User: The target is a rhodanese domain-containing protein from Bacillota.

Target sequence: MSNTTNRLNYLQAVIDSQLSPTDIMMAESQHPGKFFHVDVRIAPSKMKGQKVIGALEIPLNELPTRLDELPKDKTIIVSTWGATCSLAKSASIILIQAGFDVLELSGGVALWQEFEFPTEDSTYL

Starting nanobody, numbered sequentially: QVQLVESGGGLVQAGGSLRLSCAASGFTVRPSAIYWYRQAPGKEREWVAAIIGRKAFIEYADSVKGRFTISRDNAKNTVYLQMNSLKPEDTAVYYCYVMKRDGYWGQGTQVTVSA

In silico complex, binder last:
């Protein structure tokens, strides 16, 4: 296998693993009710502030013991702080290994808020 | 309680116009993602238009672009679908839909376009 082949596989996996805020909202229009948002940020609600509307807050460190709260028949959209935070990728590994369909919110909650797309207050204590 | 009530449907001849309304209660439309769908007899429900969030990001299905316009009146907490140049293939029950934790549908309003 060439280094070119490995780079193409990596790049394709990145493309396949993430959706932008606009892509998610348009995907919801095509498949209403098919997506379930999980916010994996590790912080008190005051520090998180806003979350994607309807997101279930499961901090990454709790995720392995709370998988039964997640629907197997929906695609899980995992959100974290922003583009440089790896928490959503770590969460995605756990979820994929547990048999879920998973995508990452590209740019995290920060980009979602920049687009001013629907949010609500974080309530996780 | 989240509720959506569609109105404004009816019978119209091809080439005519209708304005549909989606009156919302239990939530505010301005920050929300609101969609219009339609379902013709014997067919799957299909997406028609969307108006999303405070900046009003708007998109349309290809089959209605240039003919339909989605808008909202935040003071009345209502979303509209202005349908112009109607065709018989636009005949359907039209539904509005809001994405929250769960999705909520209105009851629908019938639009019938005669040749």
């Amino acid at each position: 296998m060439s280094n070119t082949t490995n780079r193409l596989n990596y790049l394709q996996a990145v493309i396949d693993s993430q959706l932008s805020p606009t892509d998610i909202m348009m995907a919801e229009s095509q498949h209403p009710g098919k997506f379930f948002h999980v916010d994996v940020r590790i912080a008190p609600s005051k520090m998180k502030g806003q979350k994607v509307i309807g997101a279930l807050e499961i901090p990454l460190n709790e995720l392995p013991t709370r998988l039964d709260e997640l629907p197997k028949d929906k695609t899980i959209i995992v959100s974290t702080w922003g583009a440089t935070c790896s928490l959503a990728k770590s969460a995605s590994i756990i979820l994929i290994q547990a048999g879920f369909d998973v995508l990452e919110l590209s740019g995290g909650v920060a980009l979602w808020q920049e687009f001013e797309f629907p949010t609500e207050d974080s309530t996780y204590l | 309680q989240v509720q959506l009530v569609e109105s404004g449907g009816g019978l119209v001849q091809a080439g005519g116009s209708l304005r549909l309304s989606c009156a919302a209660s239990g939530f505010t439309v301005r920050p929300s993602a609101i969609y219009w769908y339609r379902q013709a007899p014997g067919k799957e429900r299909e997406w028609v238009a969307a108006i999303i969030g405070r900046k009003a990001f708007i998109e349309y299905a290809d089959s209605v672009k240039g003919r339909f316009t989605i808008s909202r009146d935040n003071a009345k907490n209502t979303v509209y679908l202005q349908m112009n140049s109607l065709k018989p293939e636009d005949t359907a029950v039209y539904y509005c839909y809001v994405m929250k934790r769960d999705g909520y549908w209105g009851q629908g309003t019938q639009v019938t376009v005669s040749a």

Expert: All structures and binding effects here are computed predictions, not measurements.

User: Does the nanobody variant S32A+M99W gain or lose affinity?

Expert: It is predicted to lose affinity. In CDR1, A32 only grazes target P118, as serine does. In CDR3, W99 keeps methionine's contacts with target M25 and E28 and adds H37, I53 and W112. The broader contact does not explain the loss.

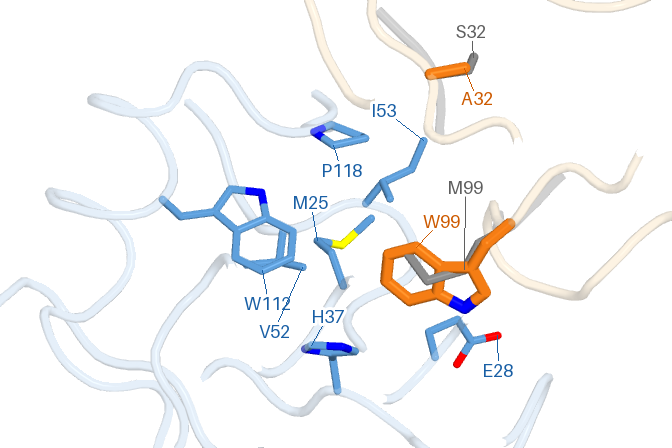
M99W and S32A with target M25, E28, H37, I53, W112 and P118, showing old side chains in gray, new ones in orange and target residues in blue. The close-ups each come from a single predicted structure, whose polar contacts are dashed; the discussion ignores those that don't recur across predictions.

User: Does Y35H+K55Y bind more tightly or more loosely than the baseline?

Expert: Far more loosely in the prediction, with no reliable pose. In the baseline, CDR1's Y35 hydrogen-bonds to the target's M25 backbone and rests on S29, while CDR2's K55 bonds to the E114 backbone and rests on E116. Disrupting either could be responsible.

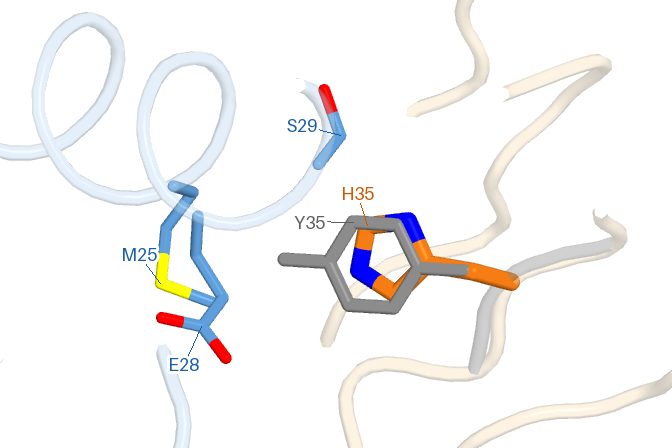
Y35H, overlaid on the earlier design's pose, with target M25, E28 and S29.

User: True or false: I52V+K100Y strengthens binding.

Expert: False; predicted binding is essentially unchanged, so the baseline stays. V52 in CDR2 keeps isoleucine's contacts with target M25 and F117, and Y100 in CDR3 lies against target I53 as lysine does.

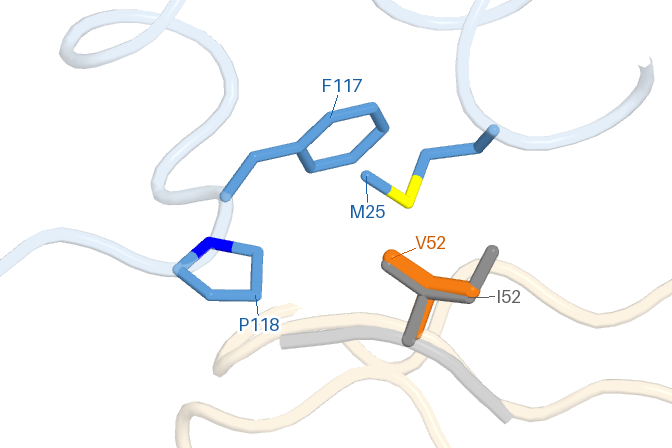
I52V with target M25, F117 and P118.

User: How does M99W+R101N look for binding?

Expert: Promising: predicted binding improves greatly, and this becomes the baseline. W99 again spreads its large ring across target M25, E28, H37, I53 and W112. In CDR3, N101 removes a positive charge near target K51 and adds a hydrogen bond to the G54 backbone. Both plausibly help, but neither is tested alone.

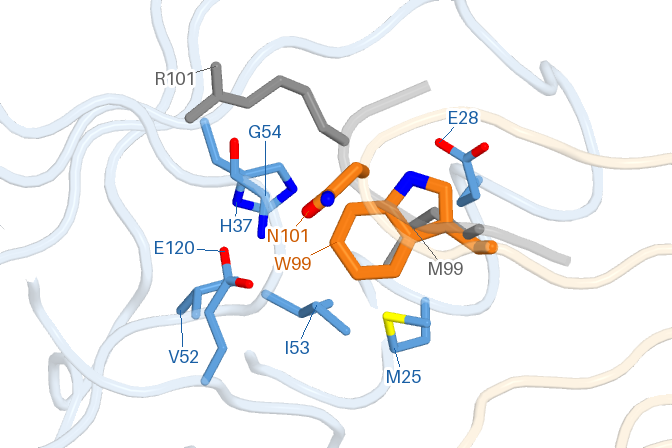
M99W and R101N with target M25, E28, H37, I53, G54 and E120.

User: Is F57Q+K100H worse at binding than the baseline?

Expert: Yes, it is predicted to be far worse, and its placement is uncertain. CDR2's F57 normally covers target T22, M26 and F117, a largely nonpolar patch that probably suits glutamine poorly. The mutation at K100, beside target I53, may also contribute.

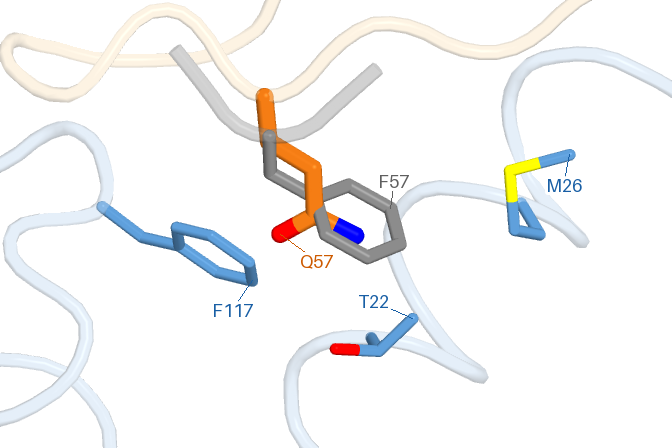
F57Q with target T22, M26 and F117.

User: Does P31T gain or lose affinity?

Expert: It loses a great deal of predicted affinity. Either residue at this CDR1 position only brushes target P118, so contacts offer no explanation.

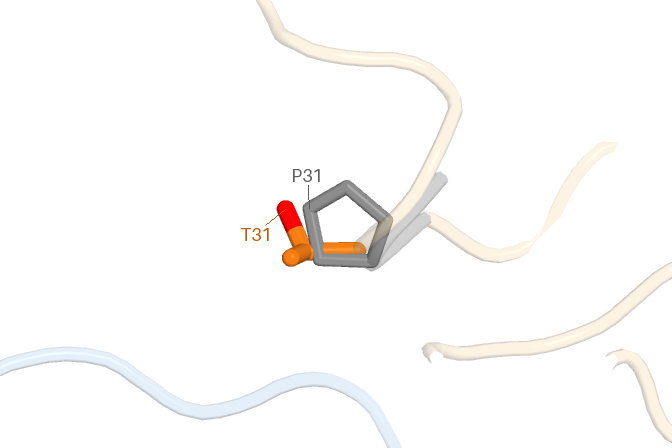
P31T, with no target residue close enough to be drawn.

User: Is binding tighter or looser with S32G+N101R?

Expert: The model has it much looser, with no dependable pose. The mutations remove N101's hydrogen bond to target G54 and the side chain of S32, which scarcely reaches target P118. Glycine might make CDR1 too flexible, but the effects cannot be separated.

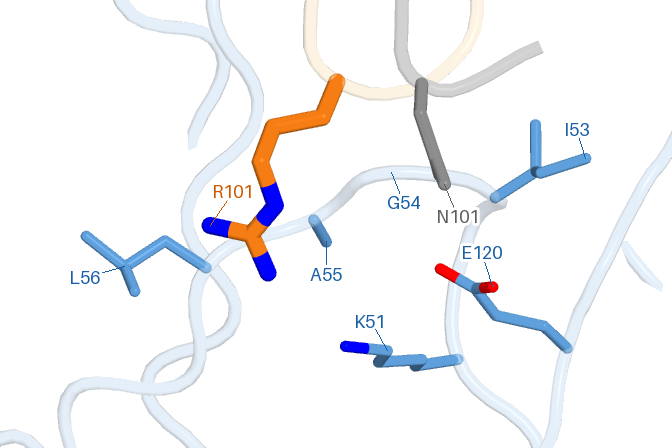
N101R with target K51, I53, G54 and E120.

User: True or false: K100G strengthens binding.

Expert: True, predicted binding improves, and G100 joins the baseline. Most of this position's contact with target I53 disappears, and the binder's Y97 leaves target P32, but W99 now reaches target P118. Glycine may let CDR3 seat the tryptophan better.

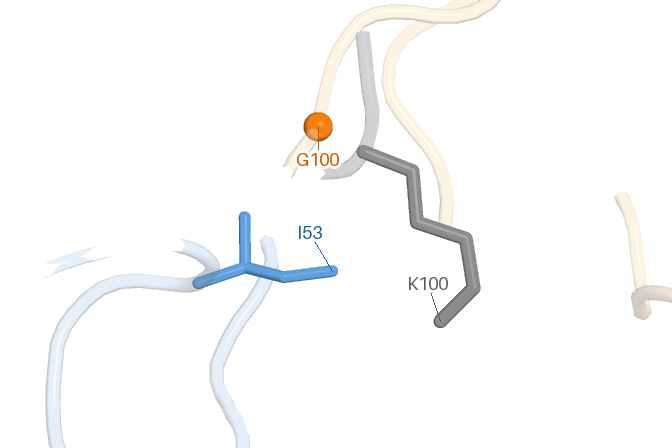
K100G with target I53.

User: How does I52L+N101R look?

Expert: Poor; predicted binding deteriorates sharply. L52 still meets target M25 and F117, while R101 trades the hydrogen bond to target G54 for a salt bridge with E120. These contacts do not account for so large a drop.

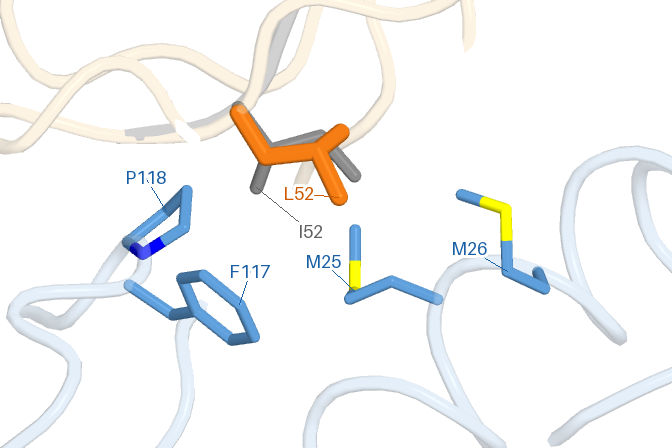
I52L with target M25, M26, F117 and P118.

User: Is A33Y+K55L worse than the baseline?

Expert: Yes, far worse by prediction, with no convincing pose. CDR1's A33 sits just within reach of target M25 and P118, where tyrosine may not fit. Leucine also lacks the amine that lets K55 bond to the target's E114 backbone.

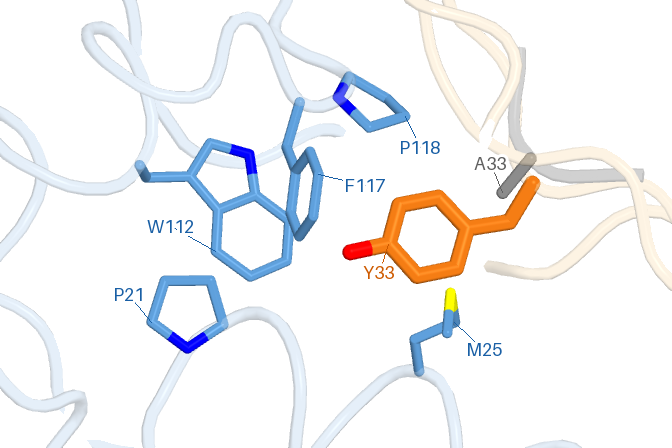
A33Y with target P21, M25, W112, F117 and P118.

User: Does S32A+N101R gain or lose affinity?

Expert: It gains predicted affinity and becomes the baseline. A32 still only skims target P118. R101 gives up the hydrogen bond to target G54 and sits near the like-charged K51, but forms a salt bridge with E120, which may compensate. Neither mutation can take sole credit. This sequence differs from the unfavorable S32A+M99W variant only by K100G, suggesting that the glycine matters.

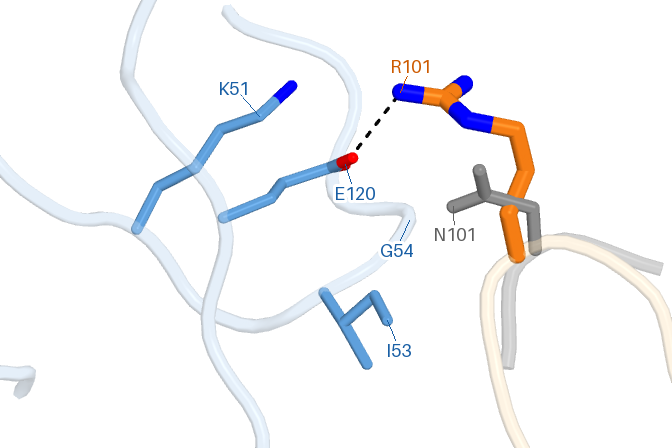
N101R with target K51, I53, G54 and E120.

User: Does I52M+G100S bind more tightly or more loosely?

Expert: Much more loosely, the model predicts, and no pose is trustworthy. Methionine replaces the branched side chain against target M25 and F117, while serine may restrict CDR3 beside target I53. Either could cause the loss.

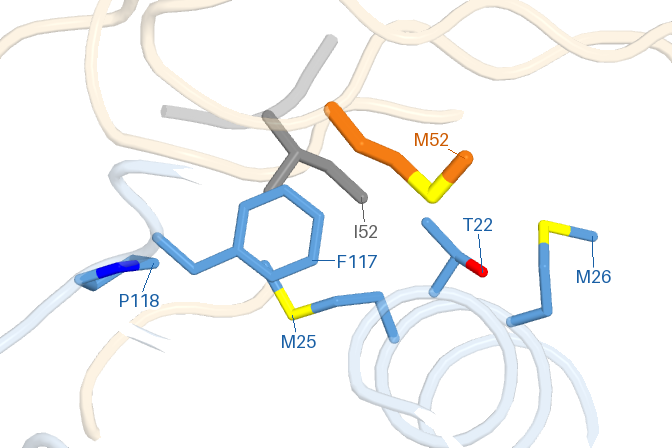
I52M with target T22, M25, M26, F117 and P118.

User: True or false: I52L alone strengthens binding.

Expert: False; predicted binding gets much weaker. Leucine keeps the contacts with target M25 and F117, and the binder's A33 even settles against target P118. Since valine appears tolerated, this site may prefer branching close to the backbone. I52L could also explain the earlier I52L+N101R loss.

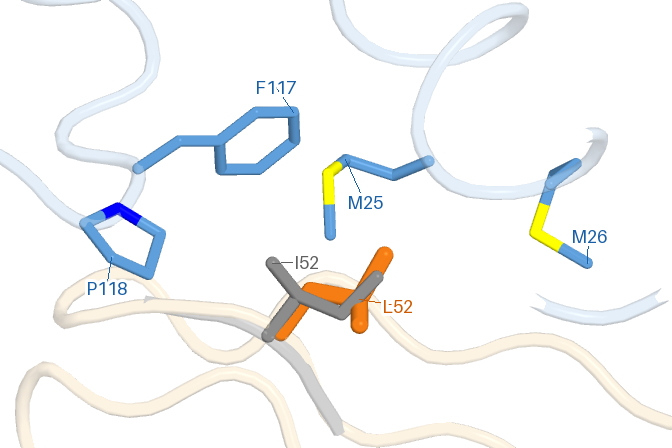
I52L with target M25, M26, F117 and P118.

User: How does A33M+R101I look for binding?

Expert: Poor; computed binding falls steeply, and the pose is unresolved. Isoleucine cannot make R101's salt bridge to target E120, and methionine may crowd the space by target M25 and P118. Their separate costs are unknown.

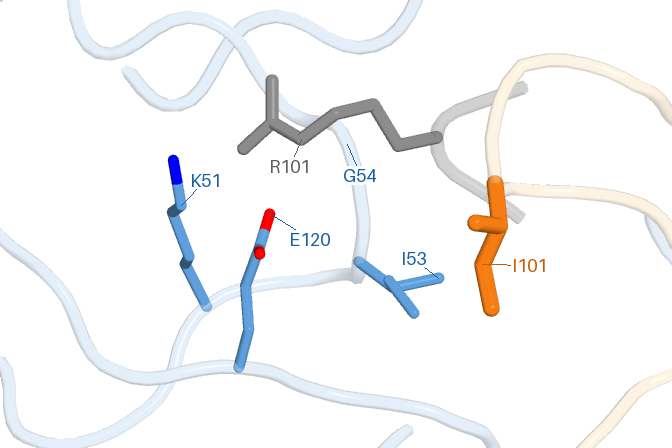
R101I with target K51, I53, G54 and E120.

User: Is P31W+W99I worse than the baseline?

Expert: Yes, it is predicted to be much worse. I99 still touches target M25 and E28 but loses tryptophan's reach to I53, W112 and P118 and its hydrogen bond to E28. New bonds from the binder's Y37 and Y97 to E28 apparently do not compensate. W31 hardly meets target P118, but it may share the blame, given the P31T result.

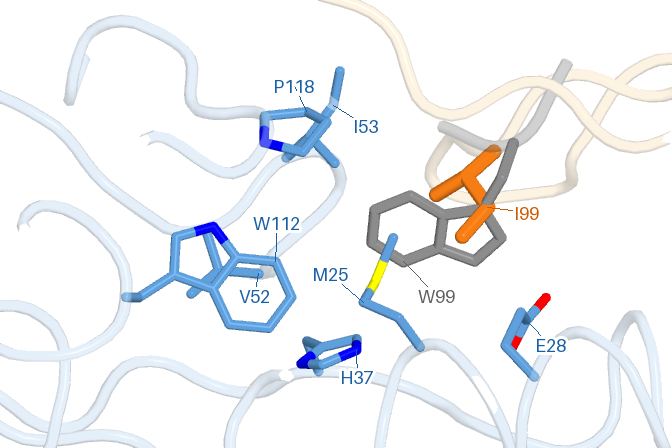
W99I with target M25, E28, H37, I53, W112 and P118.

User: Does P31S+F57Y gain or lose affinity?

Expert: Neither; predicted affinity is conserved, and the baseline stays. Y57 keeps an aromatic ring against target T22 and F117, and S31 remains marginal to target P118. The binder's R54 gains a salt bridge with target E116, with no net benefit. Proline therefore seems dispensable at 31, at least in this pairing.

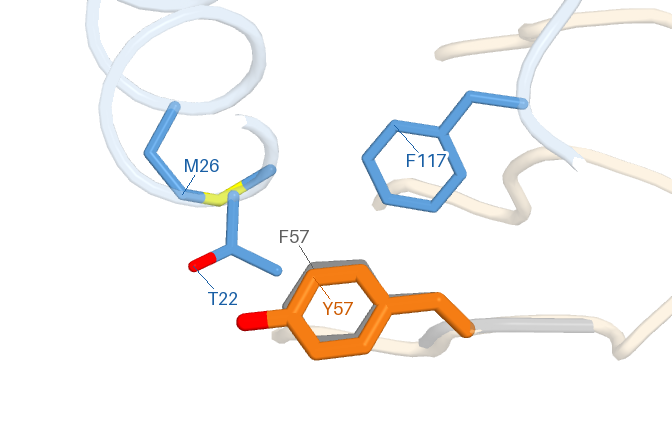
F57Y with target T22, M26 and F117.

User: Which design is best overall?

Expert: The one carrying S32A+M99W+K100G, with position 101 back to arginine. It is predicted to bind far better than the start, with a confidently modelled interface.

Final sequence: QVQLVESGGGLVQAGGSLRLSCAASGFTVRPAAIYWYRQAPGKEREWVAAIIGRKAFIEYADSVKGRFTISRDNAKNTVYLQMNSLKPEDTAVYYCYVWGRDGYWGQGTQVTVSA

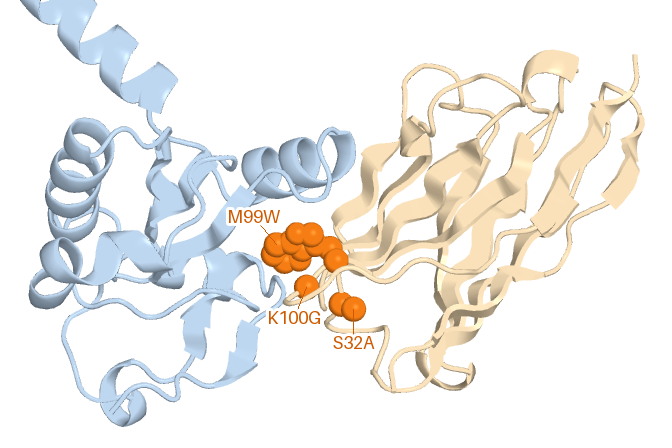
The final complex, with the target pale blue, the binder pale orange and side chains that differ from the start as orange spheres.

User: What does this target want from a binder?

Expert: The predictions favor tryptophan at binder position 99, spanning target M25, E28, I53, W112 and P118, with glycine beside it at 100. They favor isoleucine or perhaps valine at 52 against target M25 and F117, and an aromatic ring at 57 against T22 and F117. Position 101 suits a polar partner: arginine for target E120 or asparagine for the G54 backbone.

The best design also keeps hydrogen bonds from Y35, Y37, R54 and K55 to the target backbone at M25, S29, E116 and E114, respectively, while W47 and E59 cover target M26. None of these is tested alone.

The clearest mutations to avoid are I52L and P31T. Bulky residues at 33, glycine at 32 and replacements of Y35 or K55 also look risky, though that evidence comes only from paired mutations.